Engineer: Which surface of the target, a DinB family protein from Chloroflexota, does this nanobody cover?

Analyst: A largely helical face, where exposed hydrophobic side chains lie among charged and polar ones. All the structures and binding outcomes here come from computation, not measurement.

Engineer: The target sequence is: MRKSQFLVRLANAREDWEHALNYVGSIRLGIGGVSGHWSARDVLAHILSREQYIADRLHEIAQGESLPPCQTQEELETYYTDFGYPDYESPLLTEADANEWAVRKLKHTPFMELIELELRVYDSIYESVKTLSEEQLNENNLFKRIARYTAEHYRHHATDIRKRFNLPVIR

The starting nanobody is: EVQLVESGGGLVQAGGSLRLSCVASGITSSTNAMAWYRQPPGNERDWVATISGALILYADSVKGRFTVSRDNAKNTLYLQMNSLEPEDTATYYCWDINNIIWGQGTLVTVSS

Folding the sequences together gives this model.
């Protein structure tokens, strides 16, 4: 895949998410049922935790470092203590634990603090893609891993919001 | 490094309007988020509005009265303030995702 094509795909998915979040604003943030029992606030926390995960992995790759996925429960617990989020690529992590953890951790973070942090993390991911070489981005399915934690989540949860509030698709 | 310069503040009567500007100089990107904050006299800094790509958010206290916009060609953020109230009296600050240092701000005084 070419870097420019990926950045267009990423930006388009991001725009979709941003339009949905505009509608939510502060008024609808706590309304449940957007994704299962989750509110849009819970979804934002879920996205942010995974964005932070991939942002940090991209910084490691830029420095020539790579950590293998956690293979034991003890490693997974240590990883969480060290980074403040679970190793989302560990085969030991259940989807249920991964999903609920971020929502609980960020439960009391004020909305604008959450938004400001998420905007910084997204910018970090975007700039990392610009800085890394196309060769690096094509190694070890890196484009696909980035998309999994960003563009795919943005599109999926923008759709969740539109369905919950009966909004038209924006093209 | 990004530097932010706010301008356009002044003294205005209640019900009046002002347009604030914030000129950003330095490195910008397509993900570059910007915001307005304000600090009323003797109080903490409060969020006013955020703009990033398609995202445009307002504090409830200013919604419908204030409009944030930007001119990417000039790296300039605007805040159009209409129907001003004495409670809007504050020093207004620009925020940019690439900058960690607050500028001097621009003072808005709304008299009754």
């Amino acid at each position: 895949m070419r870097k420019s094509q990926f950045l267009v795909r990423l930006a388009n998915a991001r725009e979709d998410w941003e339009h949905a979040l505009n509608y939510v604003g502060s008024i609808r943030l706590g309304i449940g049922g957007v994704s299962g029992h989750w509110s849009a606030r819970d979804v934002l926390a879920h996205i942010l935790s995974r964005e932070q995960y991939i942002a940090d992995r991209l910084h490691e790759i830029a420095q020539g470092e790579s950590l293998p996925p956690c293979q034991t429960q003890e490693e997974l617990e240590t990883y969480y203590t060290d980074f403040g989020y679970p190793d989302y690529e560990s085969p030991l992590l259940t989807e249920a634990d991964a999903n609920e953890w971020a929502v609980r951790k960020l439960k009391h973070t004020p909305f604008m603090e959450l938004i400001e942090l998420e905007l910084r993390v997204y910018d970090s991911i975007y700039e990392s893609v610009k800085t890394l070489s196309e060769e690096q981005l094509n190694e070890n399915n890196l484009f696909k891993r980035i998309a999994r934690y960003t563009a795919e989540h943005y599109r999926h949860h923008a759709t969740d919001i539109r369905k919950r509030f009966n909004l038209p698709v924006i093209r | 490094e990004v530097q932010l310069v706010e301008s356009g503040g002044g003294l205005v009567q209640a019900g009046g309007s002002l347009r604030l500007s914030c000129v950003a100089s330095g490195i910008t990107s397509s993900t570059n988020a910007m915001a307005w904050y304000r600090q009323p006299p003797g109080n903490e800094r409060d969020w006013v509005a955020t703009i990033s790509g398609a995202l445009i958010l307002y504090a409830d206290s200013v919604k419908g009265r204030f409009t944030v916009s930007r001119d990417n060609a000039k790296n300039t953020l605007y805040l159009q303030m209409n129907s001003l109230e004495p409670e809007d009296t504050a020093t207004y600050y620009c925020w940019d995702i690439n900058n960690i240092i607050w500028g001097q701000g621009t003072l808005v005084t709304v008299s009754s």

Numbering runs sequentially along each chain, with no antibody scheme. How do the two meet?

Analyst: The binder's CDR1 lies by target D123 and Y126, CDR2 spans target E18 to N22 and reaches F111 and I115, and CDR3 sits over target L119 and R120. Framework residues touch the target too. Each substitution is in the binder, and each mutant is compared with the baseline, the best design so far.

Engineer: In CDR2, L55 packs against target E18, L21 and N22. What does L55N do?

Analyst: It is predicted to bind much worse, and no reliable pose emerges. Asparagine is similar in size but polar, so the loss probably reflects a need for hydrophobic contact beside target L21.

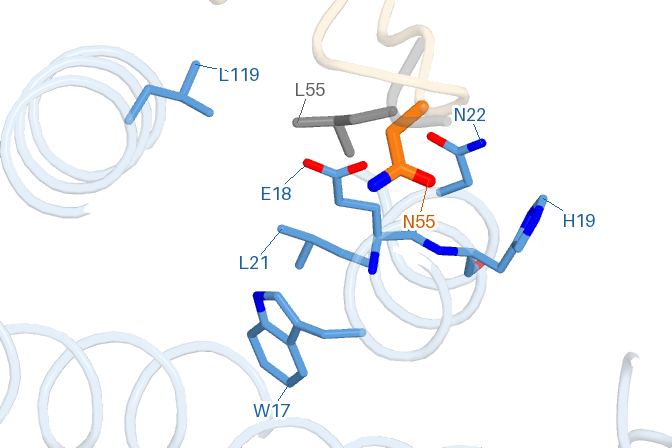
L55N near target E18, L21 and N22, with the old side chain gray, the new one orange and target residues blue. Throughout, dashed lines are the polar contacts of just the one model drawn; the text counts only contacts that most of the models share.

Engineer: S29 in CDR1 hydrogen-bonds to target D123. What about S29V?

Analyst: Predicted binding is stronger, and this becomes the baseline. V29 has no lasting target contact, and binder T31 loses its contacts with Y122 and D123. However, binder N98 now meets target D123, and binder I100 meets R120. The benefit may be indirect, through a shift toward CDR3.

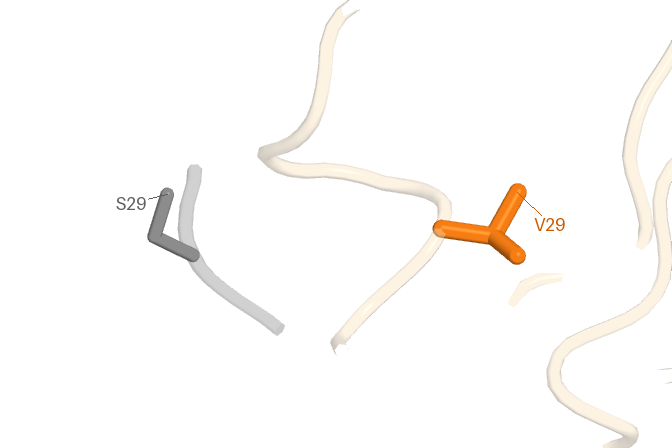
S29V, with no target residue near enough to be drawn.

Engineer: A33 in CDR1 rests on target L119, and N98 in CDR3 on D123. How does A33R+N98Q fare?

Analyst: The pair is predicted to impair binding. R33 forms salt bridges with target E18 and D123, and Q98 hydrogen-bonds to D123. But R33 also nears the positive target R14, and CDR2 loses contacts with E18, N22 and L119. The bulky arginine may dislodge that loop, though neither substitution is isolated.

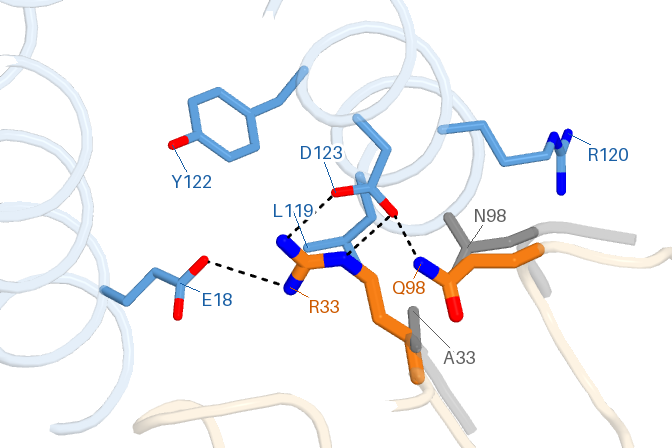
A33R+N98Q with target E18, L119 and D123.

Engineer: I97 in CDR3 lies against target E116 and L119. And I97W?

Analyst: Predicted binding is far weaker, with no dependable placement of the binder. The indole ring is probably too large to fit against this helix.

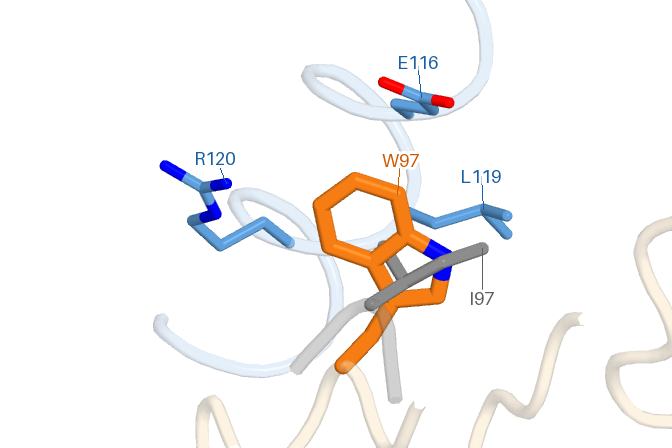
I97W beside target E116, L119 and R120.

Engineer: G53 in CDR2 grazes target E18, and I100 in CDR3 contacts R120. What happens with G53D+I100V?

Analyst: It is predicted to bind much worse, and the pose is uncertain. Aspartate would bring negative charge near target E18 and restrict a flexible backbone, but the shorter V100 could also contribute.

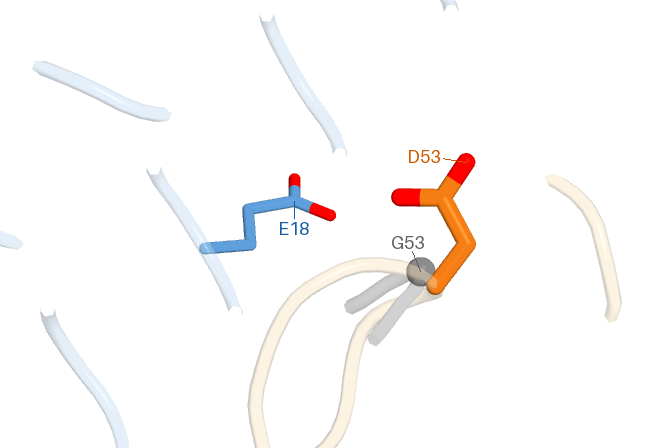
G53D beside target E18.

Engineer: With I97 still on target E116 and L119, and I100 on R120, what about I97V+I100R?

Analyst: This mutant is predicted to improve binding, and both substitutions join the baseline. V97 packs against target E116 and makes a backbone hydrogen bond to R120. R100 lies along R120 despite their like charges. The smaller valine may let the backbone settle closer, and arginines can stack, but the credit cannot be divided.

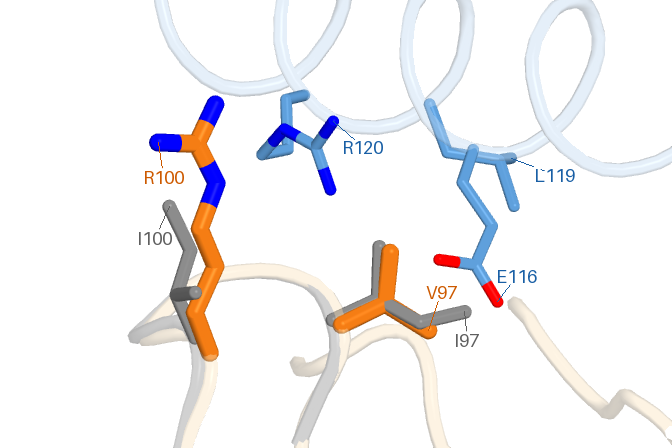
I97V+I100R with target E116, L119 and R120.

Engineer: So V97 touches target E116 and bonds through its backbone to R120. What does V97Q give?

Analyst: Much weaker predicted binding. Q97 keeps both contacts and adds a hydrogen bond to the E116 backbone, yet binder A33 leaves target L119 and binder W95 loses its bond to E116. A longer, polar side chain seems to disturb its neighbours.

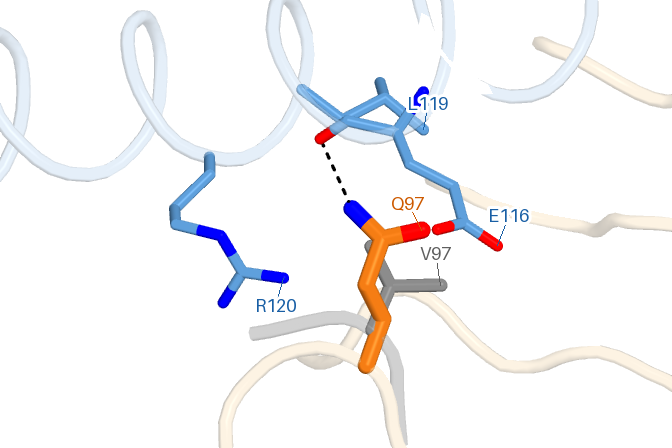
V97Q near target E116, L119 and R120.

Engineer: L55 now contacts target E18, L21 and L119, while L57, also in CDR2, covers F111 and I115. How about L55H+L57I?

Analyst: It is predicted to impair binding severely, leaving no credible pose. Histidine puts a polar ring on a partly hydrophobic patch, echoing L55N, and isoleucine branches closer to the backbone than leucine. Either could spoil the fit.

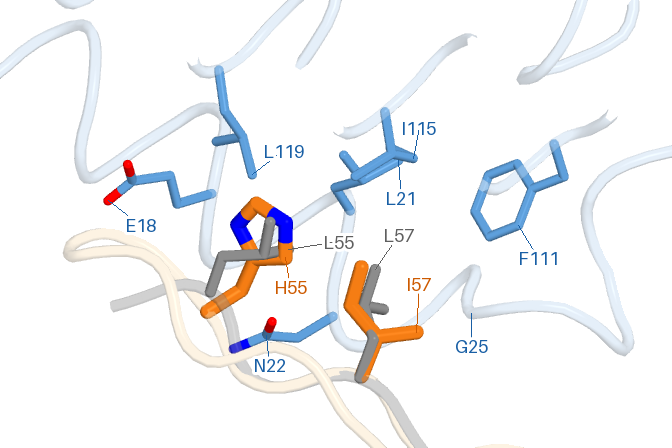
L55H+L57I among target E18, L21, F111, I115 and L119.

Engineer: L57W+V97Q changes the leucine on target F111 and I115 and the valine on E116 and R120. What is the outcome?

Analyst: Predicted binding is far weaker, and the binder cannot be placed with confidence. V97Q alone already carries a large penalty, so this says little about tryptophan.

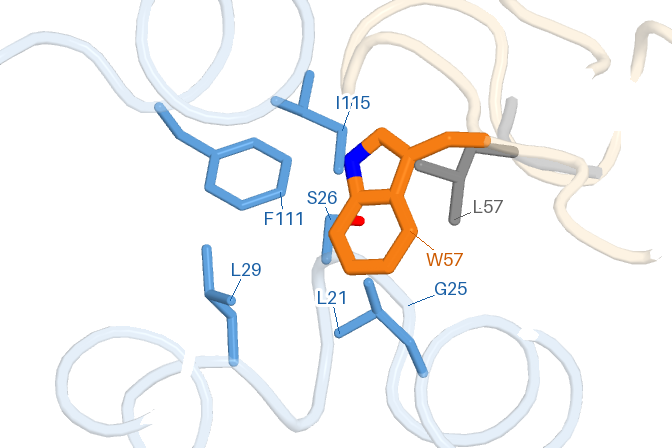
L57W near target L21, F111 and I115.

Engineer: A54 in CDR2 touches target H19, and its backbone hydrogen-bonds to E18 and N22. What of A54P+L57G, which also replaces the leucine on F111 and I115?

Analyst: The mutant is predicted to bind much worse, without a trustworthy pose. Proline has no backbone NH to donate, and glycine has no side chain to pack, so both may remove something useful.

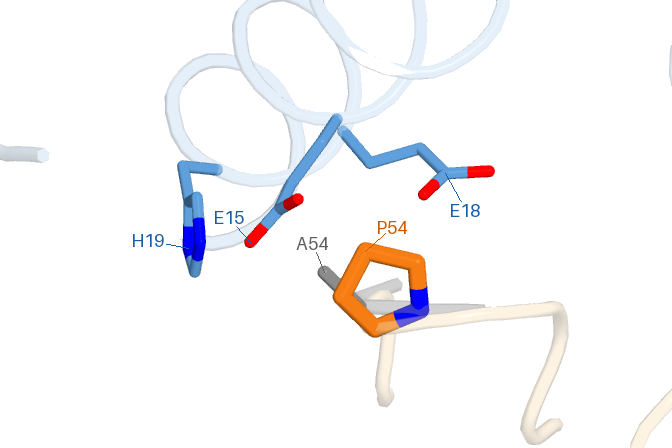
A54P beside target E15, E18 and H19.

Engineer: S52 in CDR2 sits against target L119, and L55 against E18, L21 and L119. What does S52Y+L55K do?

Analyst: It is predicted to impair binding heavily, and no clear pose results. Tyrosine may crowd the helix, while lysine brings charge to target L21 and L119. The nearby negative E18 apparently does not compensate.

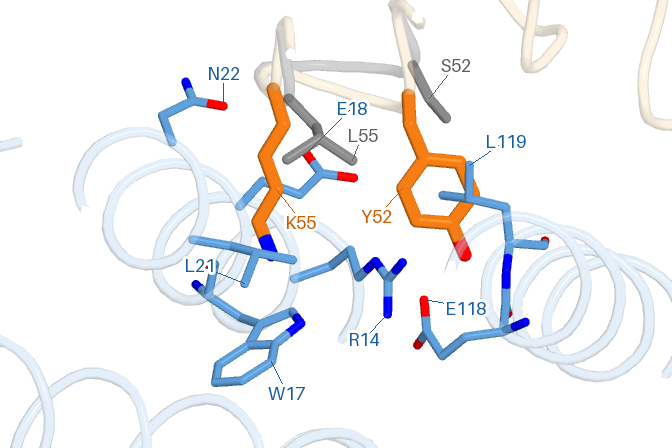
S52Y+L55K with target E18, L21 and L119.

Engineer: Back to A54, on target E18, H19 and N22, and L57, on F111 and I115. How does A54R+L57H do?

Analyst: Far worse, by prediction, with the pose unresolved. Arginine's bulk might upset the backbone bonds, or histidine might suit the hydrophobic patch poorly.

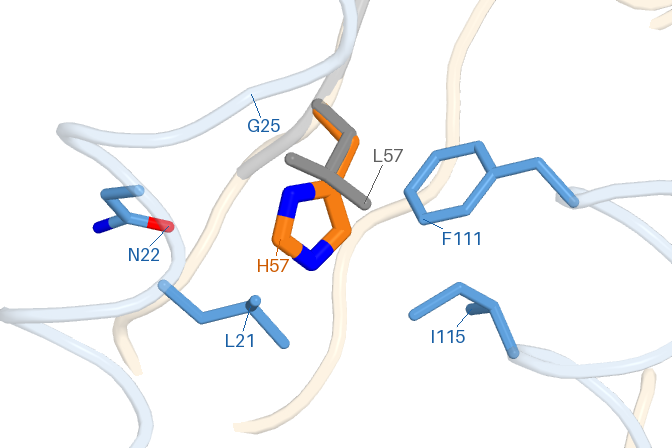
L57H near target L21, F111 and I115.

Engineer: And A54V+L57Y, at the same two sites?

Analyst: Predicted binding is much weaker, although there is a pose to inspect. V54 keeps the backbone bonds and also reaches target E15. Y57 hydrogen-bonds to the L21 backbone and touches G25 and F111, but no longer I115. That lost packing may matter, though the contacts do not fully explain so large a drop.

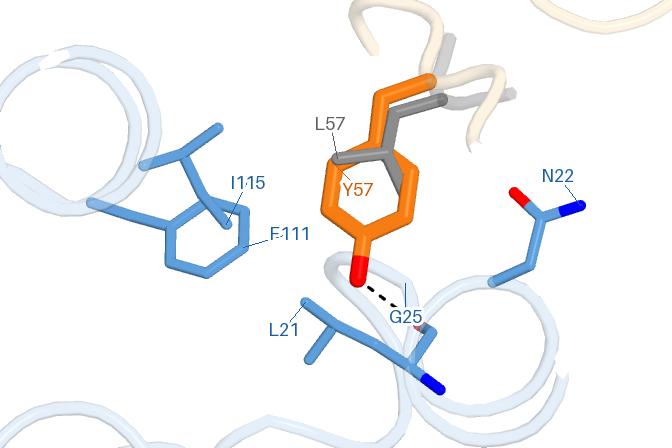
L57Y with target L21, G25, F111 and I115.

Engineer: V29 has no stable target contact, and I56 in CDR2 bonds through its backbone to target N22. What about V29S+I56R?

Analyst: It is predicted to bind better and becomes the baseline. R56 keeps the backbone bond, and the restored S29 only brushes target D123 and E127. Binder S30 now packs against Y126 and hydrogen-bonds to E127, while binder S52 loses its packing on L119 and N98 a bond to D123. The new CDR1 contacts may explain the gain. Since valine was favored at 29 earlier, context seems to matter, and neither substitution gets sole credit.

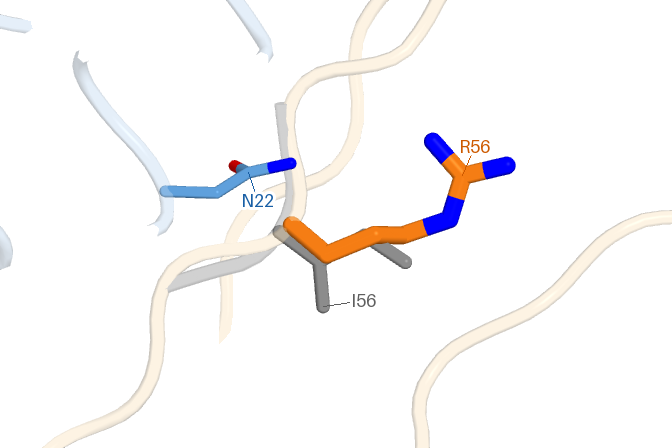
I56R beside target N22.

Engineer: S29 now skims target D123 and E127, and R100 lies against R120. What does S29Y+R100D give?

Analyst: It is predicted to impair binding greatly. D100 hardly reaches target R120 despite the opposite charge, Y29 finds no steady partner, and binder S30 loses Y126 and E127. Tyrosine may displace CDR1, and aspartate may be too short to replace arginine's packing.

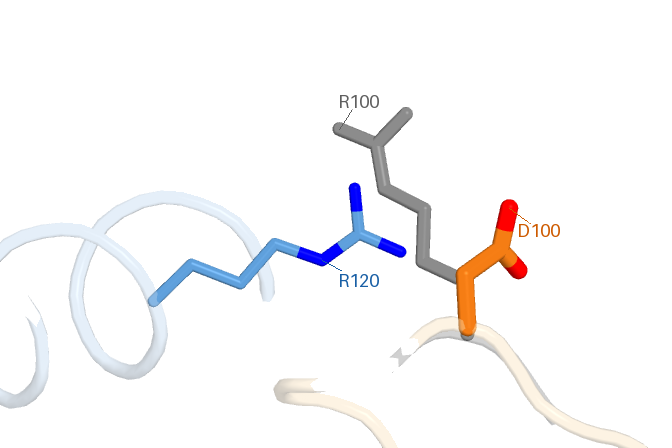
R100D near target R120.

Engineer: S29N+L57S changes that same serine and the leucine, which now rests on target I115. How does it fare?

Analyst: Predicted binding is weaker. N29 hydrogen-bonds to target D123, but S57 leaves I115 and only grazes F111, and binder V97 loses L119. The new bond probably fails to repay the lost hydrophobic packing.

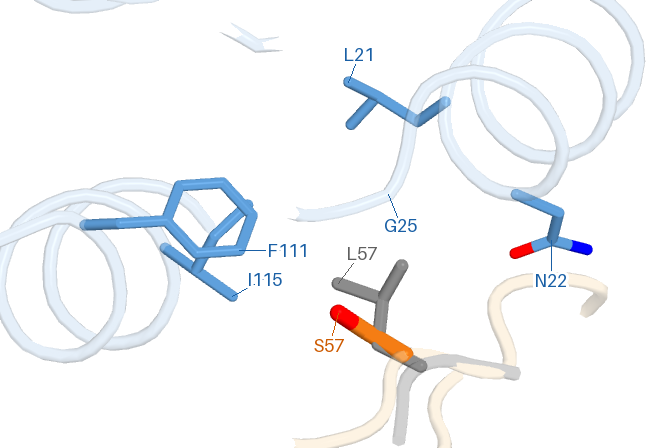
L57S with target L21, F111 and I115.

Engineer: S52 is only lightly touching target E18 and L119. What about S52D alone?

Analyst: It is predicted to bind far worse, with no convincing pose. A carboxylate between the negative E18 and the hydrophobic L119 likely pays for both repulsion and lost water. Even a lightly touching position can be restrictive.

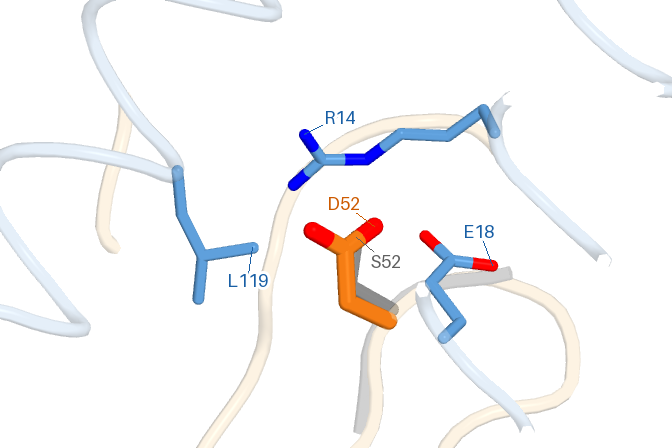
S52D near target R14, E18 and L119.

Engineer: G53 is at the edge of target E18, and L55 packs against E18, L21 and L119. What does G53K+L55V do?

Analyst: Predicted binding is much weaker. K53 only skims target E15 and E18, forming no salt bridge. V55 contacts E18 but loses L21 and L119, and binder S30 loses its hold around Y126 and E127. Valine seems too short to span the two leucines, though lysine may share the blame.

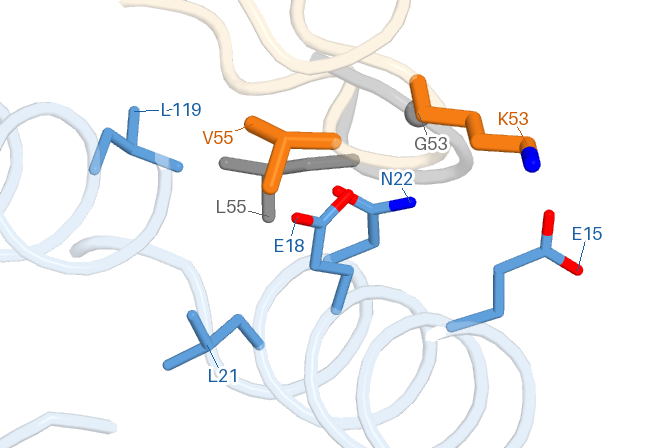
G53K+L55V with target E15, E18, L21 and L119.

Engineer: Which design comes out best overall?

Analyst: The one carrying I56R+I97V+I100R, with position 29 back to serine. It is predicted to bind far better than the start, with a confidently modelled interface. Its sequence is: EVQLVESGGGLVQAGGSLRLSCVASGITSSTNAMAWYRQPPGNERDWVATISGALRLYADSVKGRFTVSRDNAKNTLYLQMNSLEPEDTATYYCWDVNNRIWGQGTLVTVSS

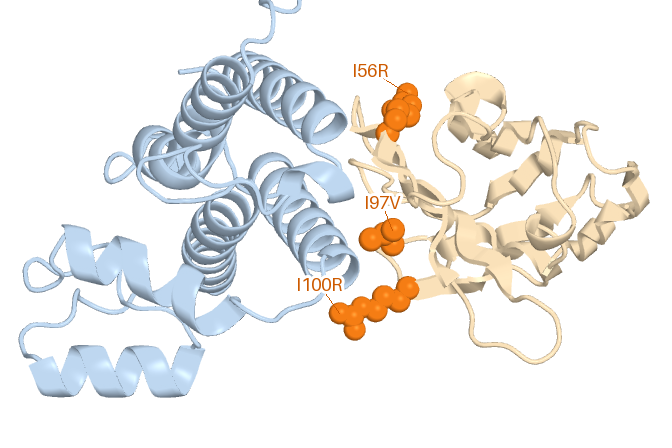
The final complex, with the target pale blue, the binder pale orange and side chains that differ from the start as orange spheres.

Engineer: What does this target want from a binder?

Analyst: The predictions favor hydrophobic cover of target L21, I115 and L119, supplied by binder L55, L57 and A33, with a compact aliphatic residue such as valine at 97. The case for L57 is less direct, since it only changes in pairs. Small residues at binder 52 to 54 appear to suit the close approach to target E18, where the A54 and R56 backbones hydrogen-bond to E18 or N22.

Around that core, the best model has the small hydroxyl-bearing S30 and T31 against target D123, Y126 and E127. Binder Y37 and W95 bond to target E116, W47 covers M112 and D60 bonds to S26. Arginine is accommodated at 56 and 100.

The predictions disfavor polar replacements for L55, bulky or long polar side chains at 97, and negative charge near target E18. They also warn against adding a hydrogen bond or salt bridge at the cost of the surrounding packing.